Mutating an antibody Fv against a NUDIX domain protein

The target is a NUDIX domain protein from Planctomycetia: MAKKPDSFFKQAGALPYRWDGERVEIVLITSRSSGNWIFPKGVIDPGETPESTAVKETVEEAGVIGELTGDALGAYEQKKWGGVAKVKVFPLLVTELLDDWDECEIRERQLLPIKEAKELIHDRLTEILAAFEEQVLSGAIQPAG

The starting Fv, with each chain numbered sequentially, is: VH: QVQLVQSGAEVKKPGSSVKVSCKASGGTFSSYFISWVRQAPGQGLEWMGWIKISKGKTNYAQKFQGRVIITADESSNTAYMELNSLKSEDTAVYYCAKKPRRSRRSSSDSTNRALAIWGQGTMVTVSS VL: DIVLTQTPLSLPVSLGDQASISCRSSQSLNNRYINPNIHWYLQKPGQSPKLLIYKASNRDSGVPDRFSGSGSGTDFTLKISRVEAEDLGVYFCSQSSPRVPRTFGAGTKLELK

Here is the predicted structure of the unmutated complex.
Amino acid sequence: MAKKPDSFFKQAGALPYRWDGERVEIVLITSRSSGNWIFPKGVIDPGETPESTAVKETVEEAGVIGELTGDALGAYEQKKWGGVAKVKVFPLLVTELLDDWDECEIRERQLLPIKEAKELIHDRLTEILAAFEEQVLSGAIQPAG
Amino acid sequence: QVQLVQSGAEVKKPGSSVKVSCKASGGTFSSYFISWVRQAPGQGLEWMGWIKISKGKTNYAQKFQGRVIITADESSNTAYMELNSLKSEDTAVYYCAKKPRRSRRSSSDSTNRALAIWGQGTMVTVSS
Amino acid sequence: DIVLTQTPLSLPVSLGDQASISCRSSQSLNNRYINPNIHWYLQKPGQSPKLLIYKASNRDSGVPDRFSGSGSGTDFTLKISRVEAEDLGVYFCSQSSPRVPRTFGAGTKLELK
């Protein structure tokens, strides 16, 4: 008889970001059902890693091609029947924004400075964004090149 | 520059089917969404559905569900719209259209789903 | 479906006039930080529609600055500051909200008096 784990549904996502001069901008998308502003994420399929899932889902859900730039910023939980979905979130530097991507007809996408992103994101994501901001301020996340 | 070129005018009898082609040039066809929009004479525009080329995924307006089939052939860079069980009220100009290619990034821009690139239109006349 | 109602349906003008066309949606098109997903097209006789304004107020590439769009919520307006002969034709508003069918207004015919 299988024991229910604390994080039954494992998911991964990314916080996609880019620099516009000296400012950093965050890519946000709307969730499919409620329209809340979130980061791209998906279920980690068998044989995939959290990192490969974050990159793939960012392309599919947000139309963003980019590179992971650090360890996970953290994780958040979302209640699902039969258990808890746990979503690990990685910082991802945007290298290209696609005009057409898999989910562009069902999701909005926008880029915002951190301050405005804080006002807009779903409450469960605030700690992830705060962790990202701390890494920007400390220089752990910095412009390429 | 992306261009969409459609097949020529057609005259059809009620109860038959029509298949209109839309050939794309420029850009990367596999990345496109192609929408179909029709316009009856003297009437407004009516969106019929879209296809995501790379996956063959479609979405149809409810009015056309069950009668319209949108397909694509990547080897020829061509999308198709087939409308079955034609009636006289299906007499219209049929357009294919797509969203713009982004020409310049802007941090303030959100998703732009406007149909910016249109084919020349294909007149389909349904008469007994 | 989101219904778009255009007024007037016919707008006779003289060249050089200002022109104003209204589009009202059956639902609010507002989003926080995002311009509304409403667009304006011009269709000249025998031609395909041509995009003029996207997301309420942004002119498409190559569109003269005498065209301007504005509005929010359910009420949107296209203005032409000085009508030229090339501006004659039928104007359509359109919405492209995610997850719902695109819809169009019935059109406004801009024509000479």

Every structure here, and every gain, loss or lack of change in binding, is computed rather than measured.

Trial 1. The starting design receives heavy K99->R and light I34->V. The lysine forms salt bridges with target D100 and E105, and the isoleucine rests against target W37 and Q110. The pair is predicted to diminish binding and is dropped. Arginine keeps target D100 and reaches D99 and C104 but loses E105, while the shorter valine loses target W37. Either mutation could be responsible.

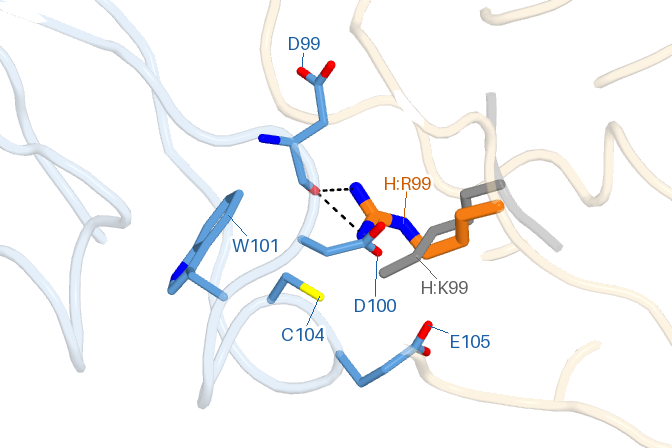
Heavy K99->R is shown with the old side chain gray, the new one orange, and target D99, D100, C104 and E105 blue. Each close-up shows one of several predicted models, with close polar atoms joined by dashes; only those that persist from model to model count as bonds in the text.

Trial 2. Heavy R105->I removes a positive charge near target R18. Light Y33->G removes a ring that lies against target L112, E116 and L120 and hydrogen-bonds to E119. Predicted binding holds steady, so the starting design stays. Isoleucine finds no stable partner, and glycine only grazes target L120. Relief of charge repulsion may offset the lost packing, or the ring may contribute little.

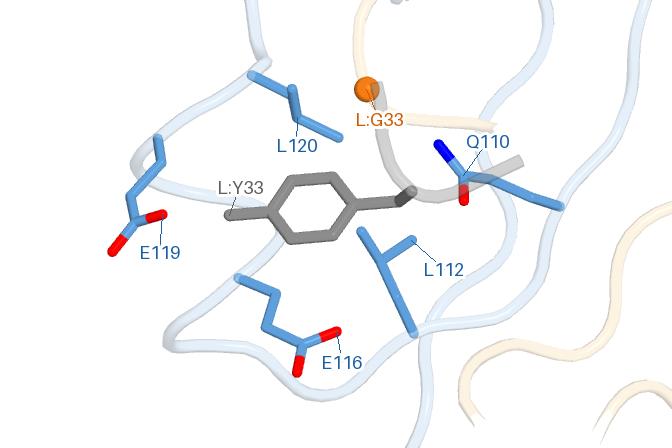
Light Y33->G beside target L112, E116, E119 and L120.

Trial 3. Heavy F33->H and heavy W50->F alter rings that both touch target E105, with heavy F33 also meeting target C104. Together they are predicted to diminish binding sharply, and neither is kept. Histidine shifts to target D100, and the new phenylalanine still touches target E105. Heavy R113 trades its salt bridge from target E108 to E105. These modest changes do not explain so large a loss.

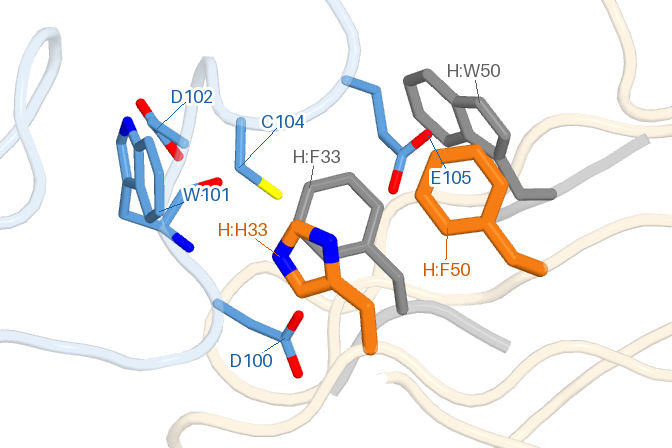
Heavy F33->H and W50->F near target D100, C104 and E105.

Trial 4. Heavy F33->H, at the ring touching target C104 and E105, now comes with light N31->I, where asparagine only brushes target E108. This combination is predicted to boost binding and becomes the best design so far. Histidine retains the ring's packing and hydrogen-bonds to target D100 and the D102 backbone, while isoleucine settles against target W37 and E108. A polar ring plausibly suits this acidic loop, though neither mutation is isolated. The contrast with trial 3 shows that the accompanying mutation matters.

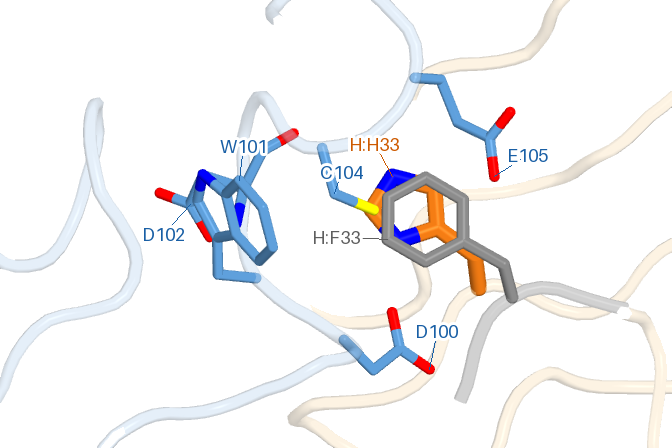
Heavy F33->H among target D100, D102, C104 and E105.

Trial 5. Light R32->N replaces an arginine that pairs with target E119 and touches L120, and light I34->Q replaces a side chain against target E108 and Q110. The prediction is essentially unchanged, and both are set aside. Asparagine keeps a backbone hydrogen bond to target Q110 and the L120 contact, and glutamine still meets target Q110. The lost salt bridge to target E119 appears dispensable.

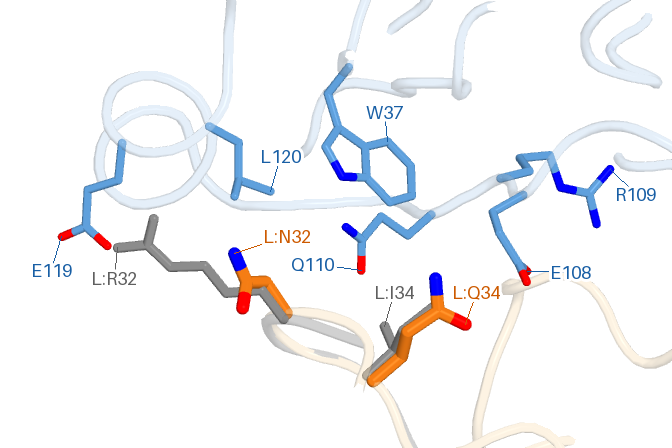
Light R32->N and I34->Q near target E108, Q110, E119 and L120.

Trial 6. Heavy R101->S accompanies light Y33->G. The arginine pairs with target E96 and bonds backbone to backbone with D99, while the tyrosine contacts target L112, E116, E119 and L120. No clear change in binding is predicted, so neither carries forward. Both small residues make only glancing contact, while new backbone hydrogen bonds appear nearby. Removed twice without net cost, the tyrosine seems less important than its packing suggests.

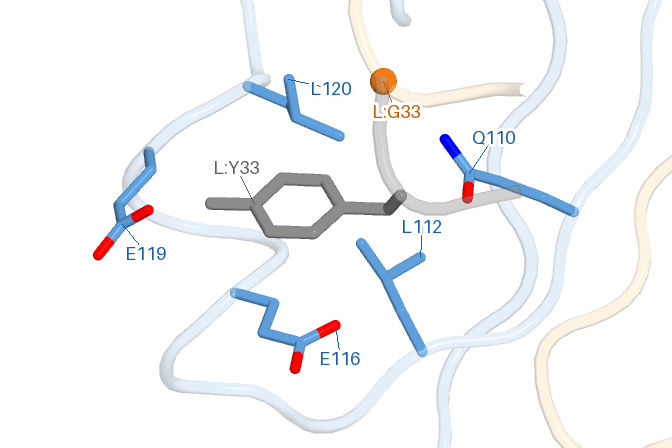
Light Y33->G facing target Q110, L112, E116, E119 and L120.

Trial 7. Heavy Y32->Q changes a residue that skims target D100, and heavy S106->T changes one with no lasting target contact. The mutations are predicted to boost binding and join the best design so far. Glutamine sits against target D100, while threonine remains uninvolved. Heavy K99 gains a salt bridge to target D100, and heavy R101 and S103 bond to the backbones of target D100 and L97, respectively. The benefit may come indirectly, from better seating of CDR-H3.

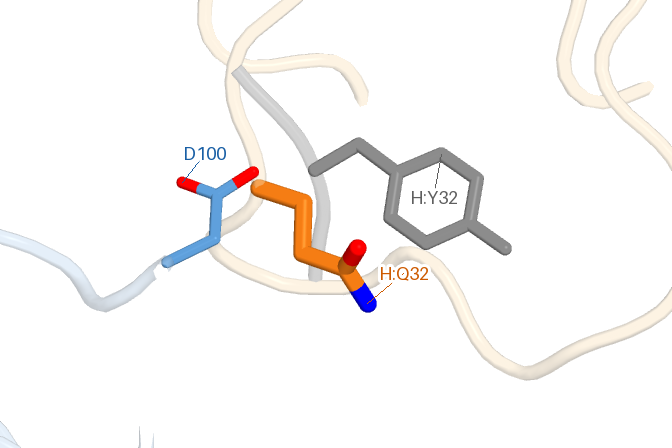
Heavy Y32->Q next to target D100.

Trial 8. Heavy S103->K replaces a serine hydrogen-bonded to target L97 and D99, and light R32->P replaces an arginine contacting target Q110, E119 and L120. Binding is predicted to diminish greatly, and the pair is discarded. The complex cannot be modelled reliably, so its contacts are unknown. Lysine might crowd the serine's site, or proline, which is rigid and lacks a backbone NH, might distort CDR-L1.

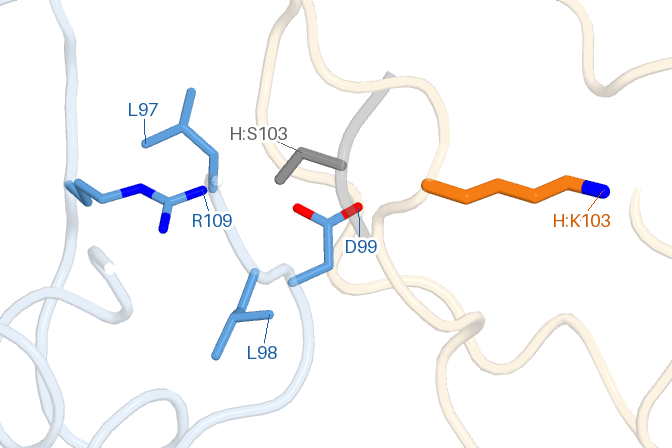
Heavy S103->K, overlaid on the earlier design's pose, near target L97, L98 and D99.

Trial 9. Heavy R113->Y is paired with light R32->K. The heavy arginine hydrogen-bonds to the backbone of target C104 and R107, and the light one contacts target Q110, E119 and L120. Predicted to diminish binding strongly, this variant is abandoned. Tyrosine lies against target W101, C104 and E108 and bonds to the R107 and R109 backbone, while lysine loses target E119. Since trial 5 tolerates that loss, suspicion falls on the tyrosine, whose hydroxyl cannot reproduce arginine's charged array of hydrogen-bond donors.

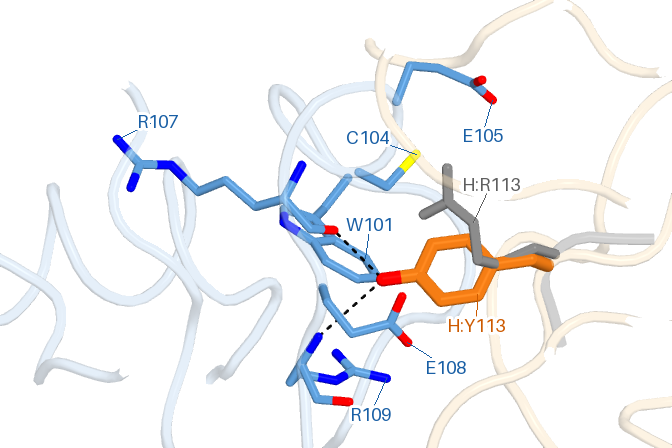
Heavy R113->Y among target W101, C104, R107, E108 and R109.

Trial 10. Heavy K99->V and light R102->Y remove positive charges that both pair with target E105, the lysine also reaching target D100. The change is predicted to diminish binding and is not retained. Valine merely leans on target D99 and D100, and tyrosine makes no steady contact. The likely cost is leaving these acidic target residues short of countercharges.

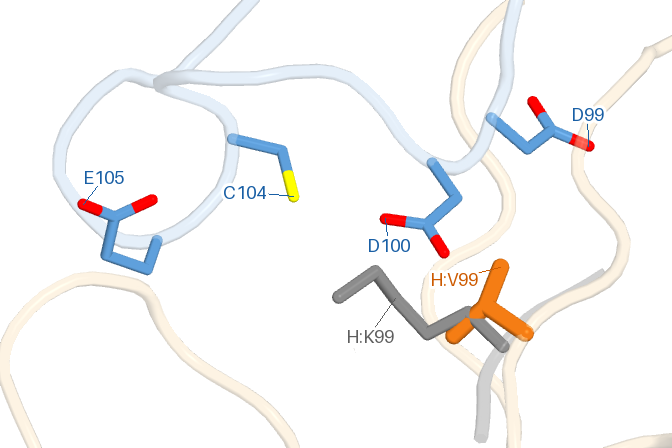
Heavy K99->V beside target D99, D100, C104 and E105.

Trial 11. Heavy Q32->T and heavy W50->M change residues resting on target D100 and E105, respectively. Computed binding stays about level, and the best design so far stands. Each replacement preserves its predecessor's contact. Heavy position 50 therefore seems not to require an aromatic ring, and flexible methionine may adapt more readily than the phenylalanine of trial 3.

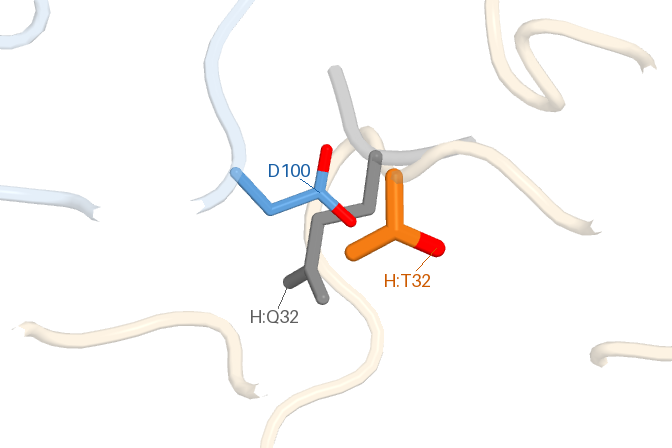
Heavy Q32->T next to target D100.

Trial 12. Heavy K52->F and heavy R102->L replace residues that form salt bridges with target D102 and E96, respectively. They are predicted to boost binding, and both enter the best design so far. Phenylalanine lies against target W101 and D102, and the leucine's backbone hydrogen-bonds to target D99. Heavy K55 gains a salt bridge to target E60, although heavy R101 and S103 lose backbone bonds. Aromatic packing and the new charge pairing may outweigh these losses, but the credit cannot be divided between the mutations.

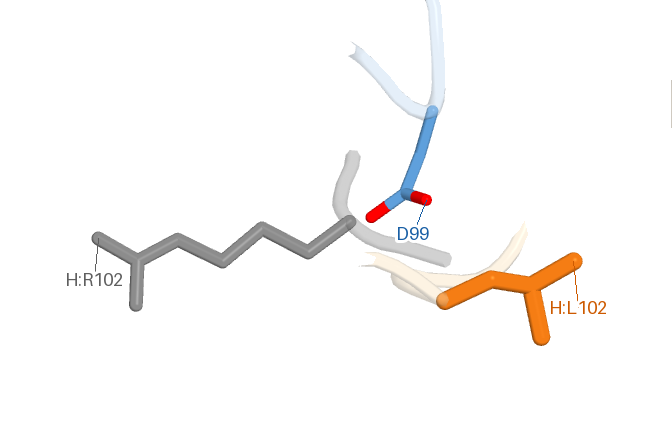
Heavy R102->L near target D99, with the old binder overlaid on the new pose.

Trial 13. Heavy F52->Y adds a hydroxyl to the ring against target W101 and D102, and light R102->K changes a salt-bridge partner of target E105. The predicted effect is neutral, so neither is adopted. Tyrosine keeps the packing and adds a hydrogen bond to the target D102 backbone, while lysine keeps the salt bridge. Preserving the ring and the charge appears sufficient.

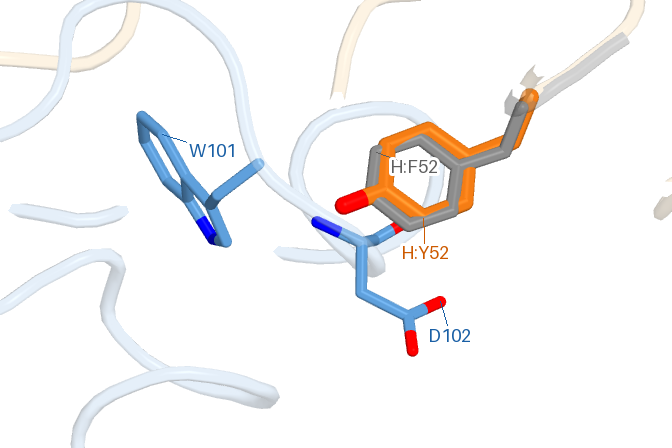
Heavy F52->Y against target W101 and D102.

Trial 14. Heavy D109->N and heavy S110->Y alter residues in faint contact with target R109, the first also with target L111 and the second with target Q110. Binding is expected to stay much the same, and the pair is left out. Asparagine hydrogen-bonds to target R18 and the L111 backbone, while tyrosine remains peripheral. The new bonds may do little more than replace bonds to water.

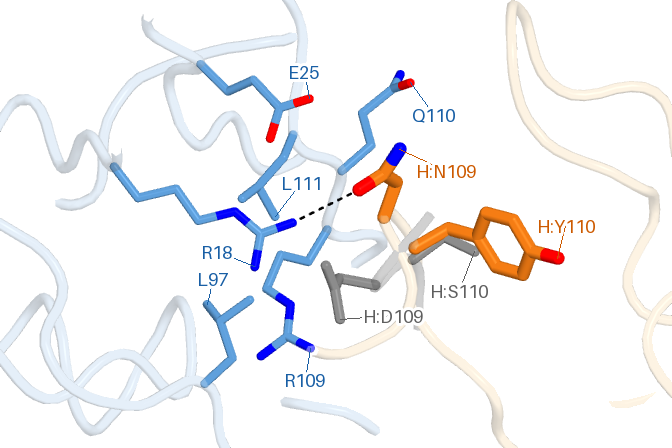
Heavy D109->N and S110->Y near target R18, R109, Q110 and L111.

Trial 15. Heavy F52->Y, at the ring touching target W101 and D102, returns with heavy R101->H, where arginine just reaches target D99. Predicted binding hardly moves, and the best design so far is unchanged. Tyrosine again bonds to the target D102 backbone, and histidine only grazes target D99. Together with trial 13, this suggests that the hydroxyl adds little.

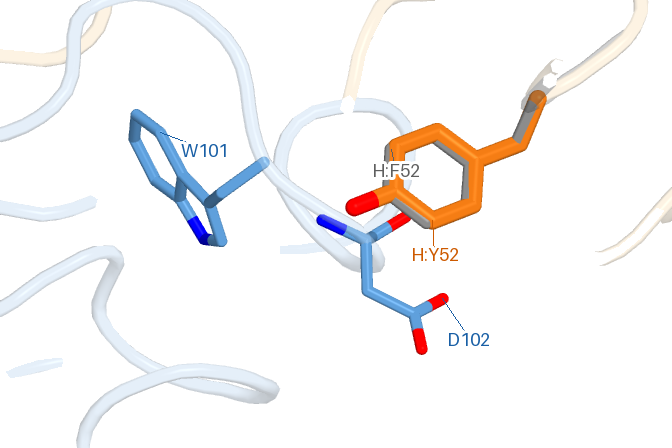
Heavy F52->Y alongside target W101 and D102.

The best design overall comes from trial 12 and carries heavy Y32->Q, F33->H, K52->F, R102->L and S106->T, with light N31->I. Its interface is modelled with confidence, and these mutations together are predicted to boost binding greatly over the start. Its sequence is: VH: QVQLVQSGAEVKKPGSSVKVSCKASGGTFSSQHISWVRQAPGQGLEWMGWIFISKGKTNYAQKFQGRVIITADESSNTAYMELNSLKSEDTAVYYCAKKPRLSRRTSSDSTNRALAIWGQGTMVTVSS VL: DIVLTQTPLSLPVSLGDQASISCRSSQSLNIRYINPNIHWYLQKPGQSPKLLIYKASNRDSGVPDRFSGSGSGTDFTLKISRVEAEDLGVYFCSQSSPRVPRTFGAGTKLELK

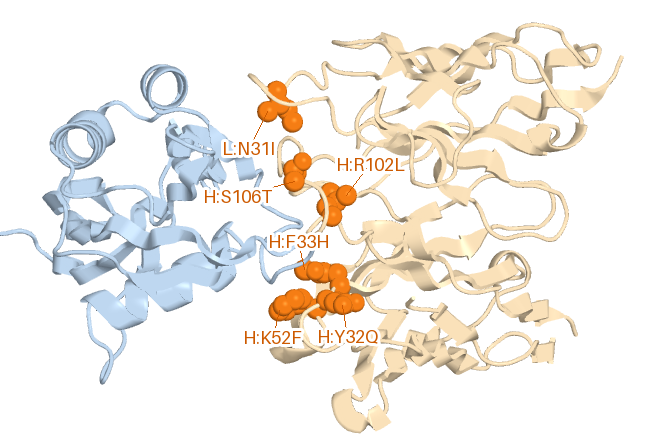
The final complex shows the target in pale blue, the binder in pale orange and the mutated side chains as orange spheres.

The predictions favor a binder that surrounds the target's acidic loop, D99 to E108, with positive charges, hydrogen-bond donors and close packing. They favor lysine at heavy 99 facing target D100, arginine or lysine at light 102 facing target E105, and arginine at heavy 113 holding the loop's backbone. The preferred packing includes histidine at heavy 33, phenylalanine or tyrosine at heavy 52 against target W101, glutamine or threonine at heavy 32, and isoleucine at light 31. Light R99 also grips the loop but is untested, whereas the side-chain contacts of light R32 and Y33 with the target helix appear more forgiving.

Because the mutations come in pairs, these preferences remain inferences. The predictions argue against removing the charges at heavy 99 and light 102 together, combining heavy H33 with heavy F50, or combining heavy K103 with light P32. They also counsel caution with arginine at heavy 99 and tyrosine at heavy 113.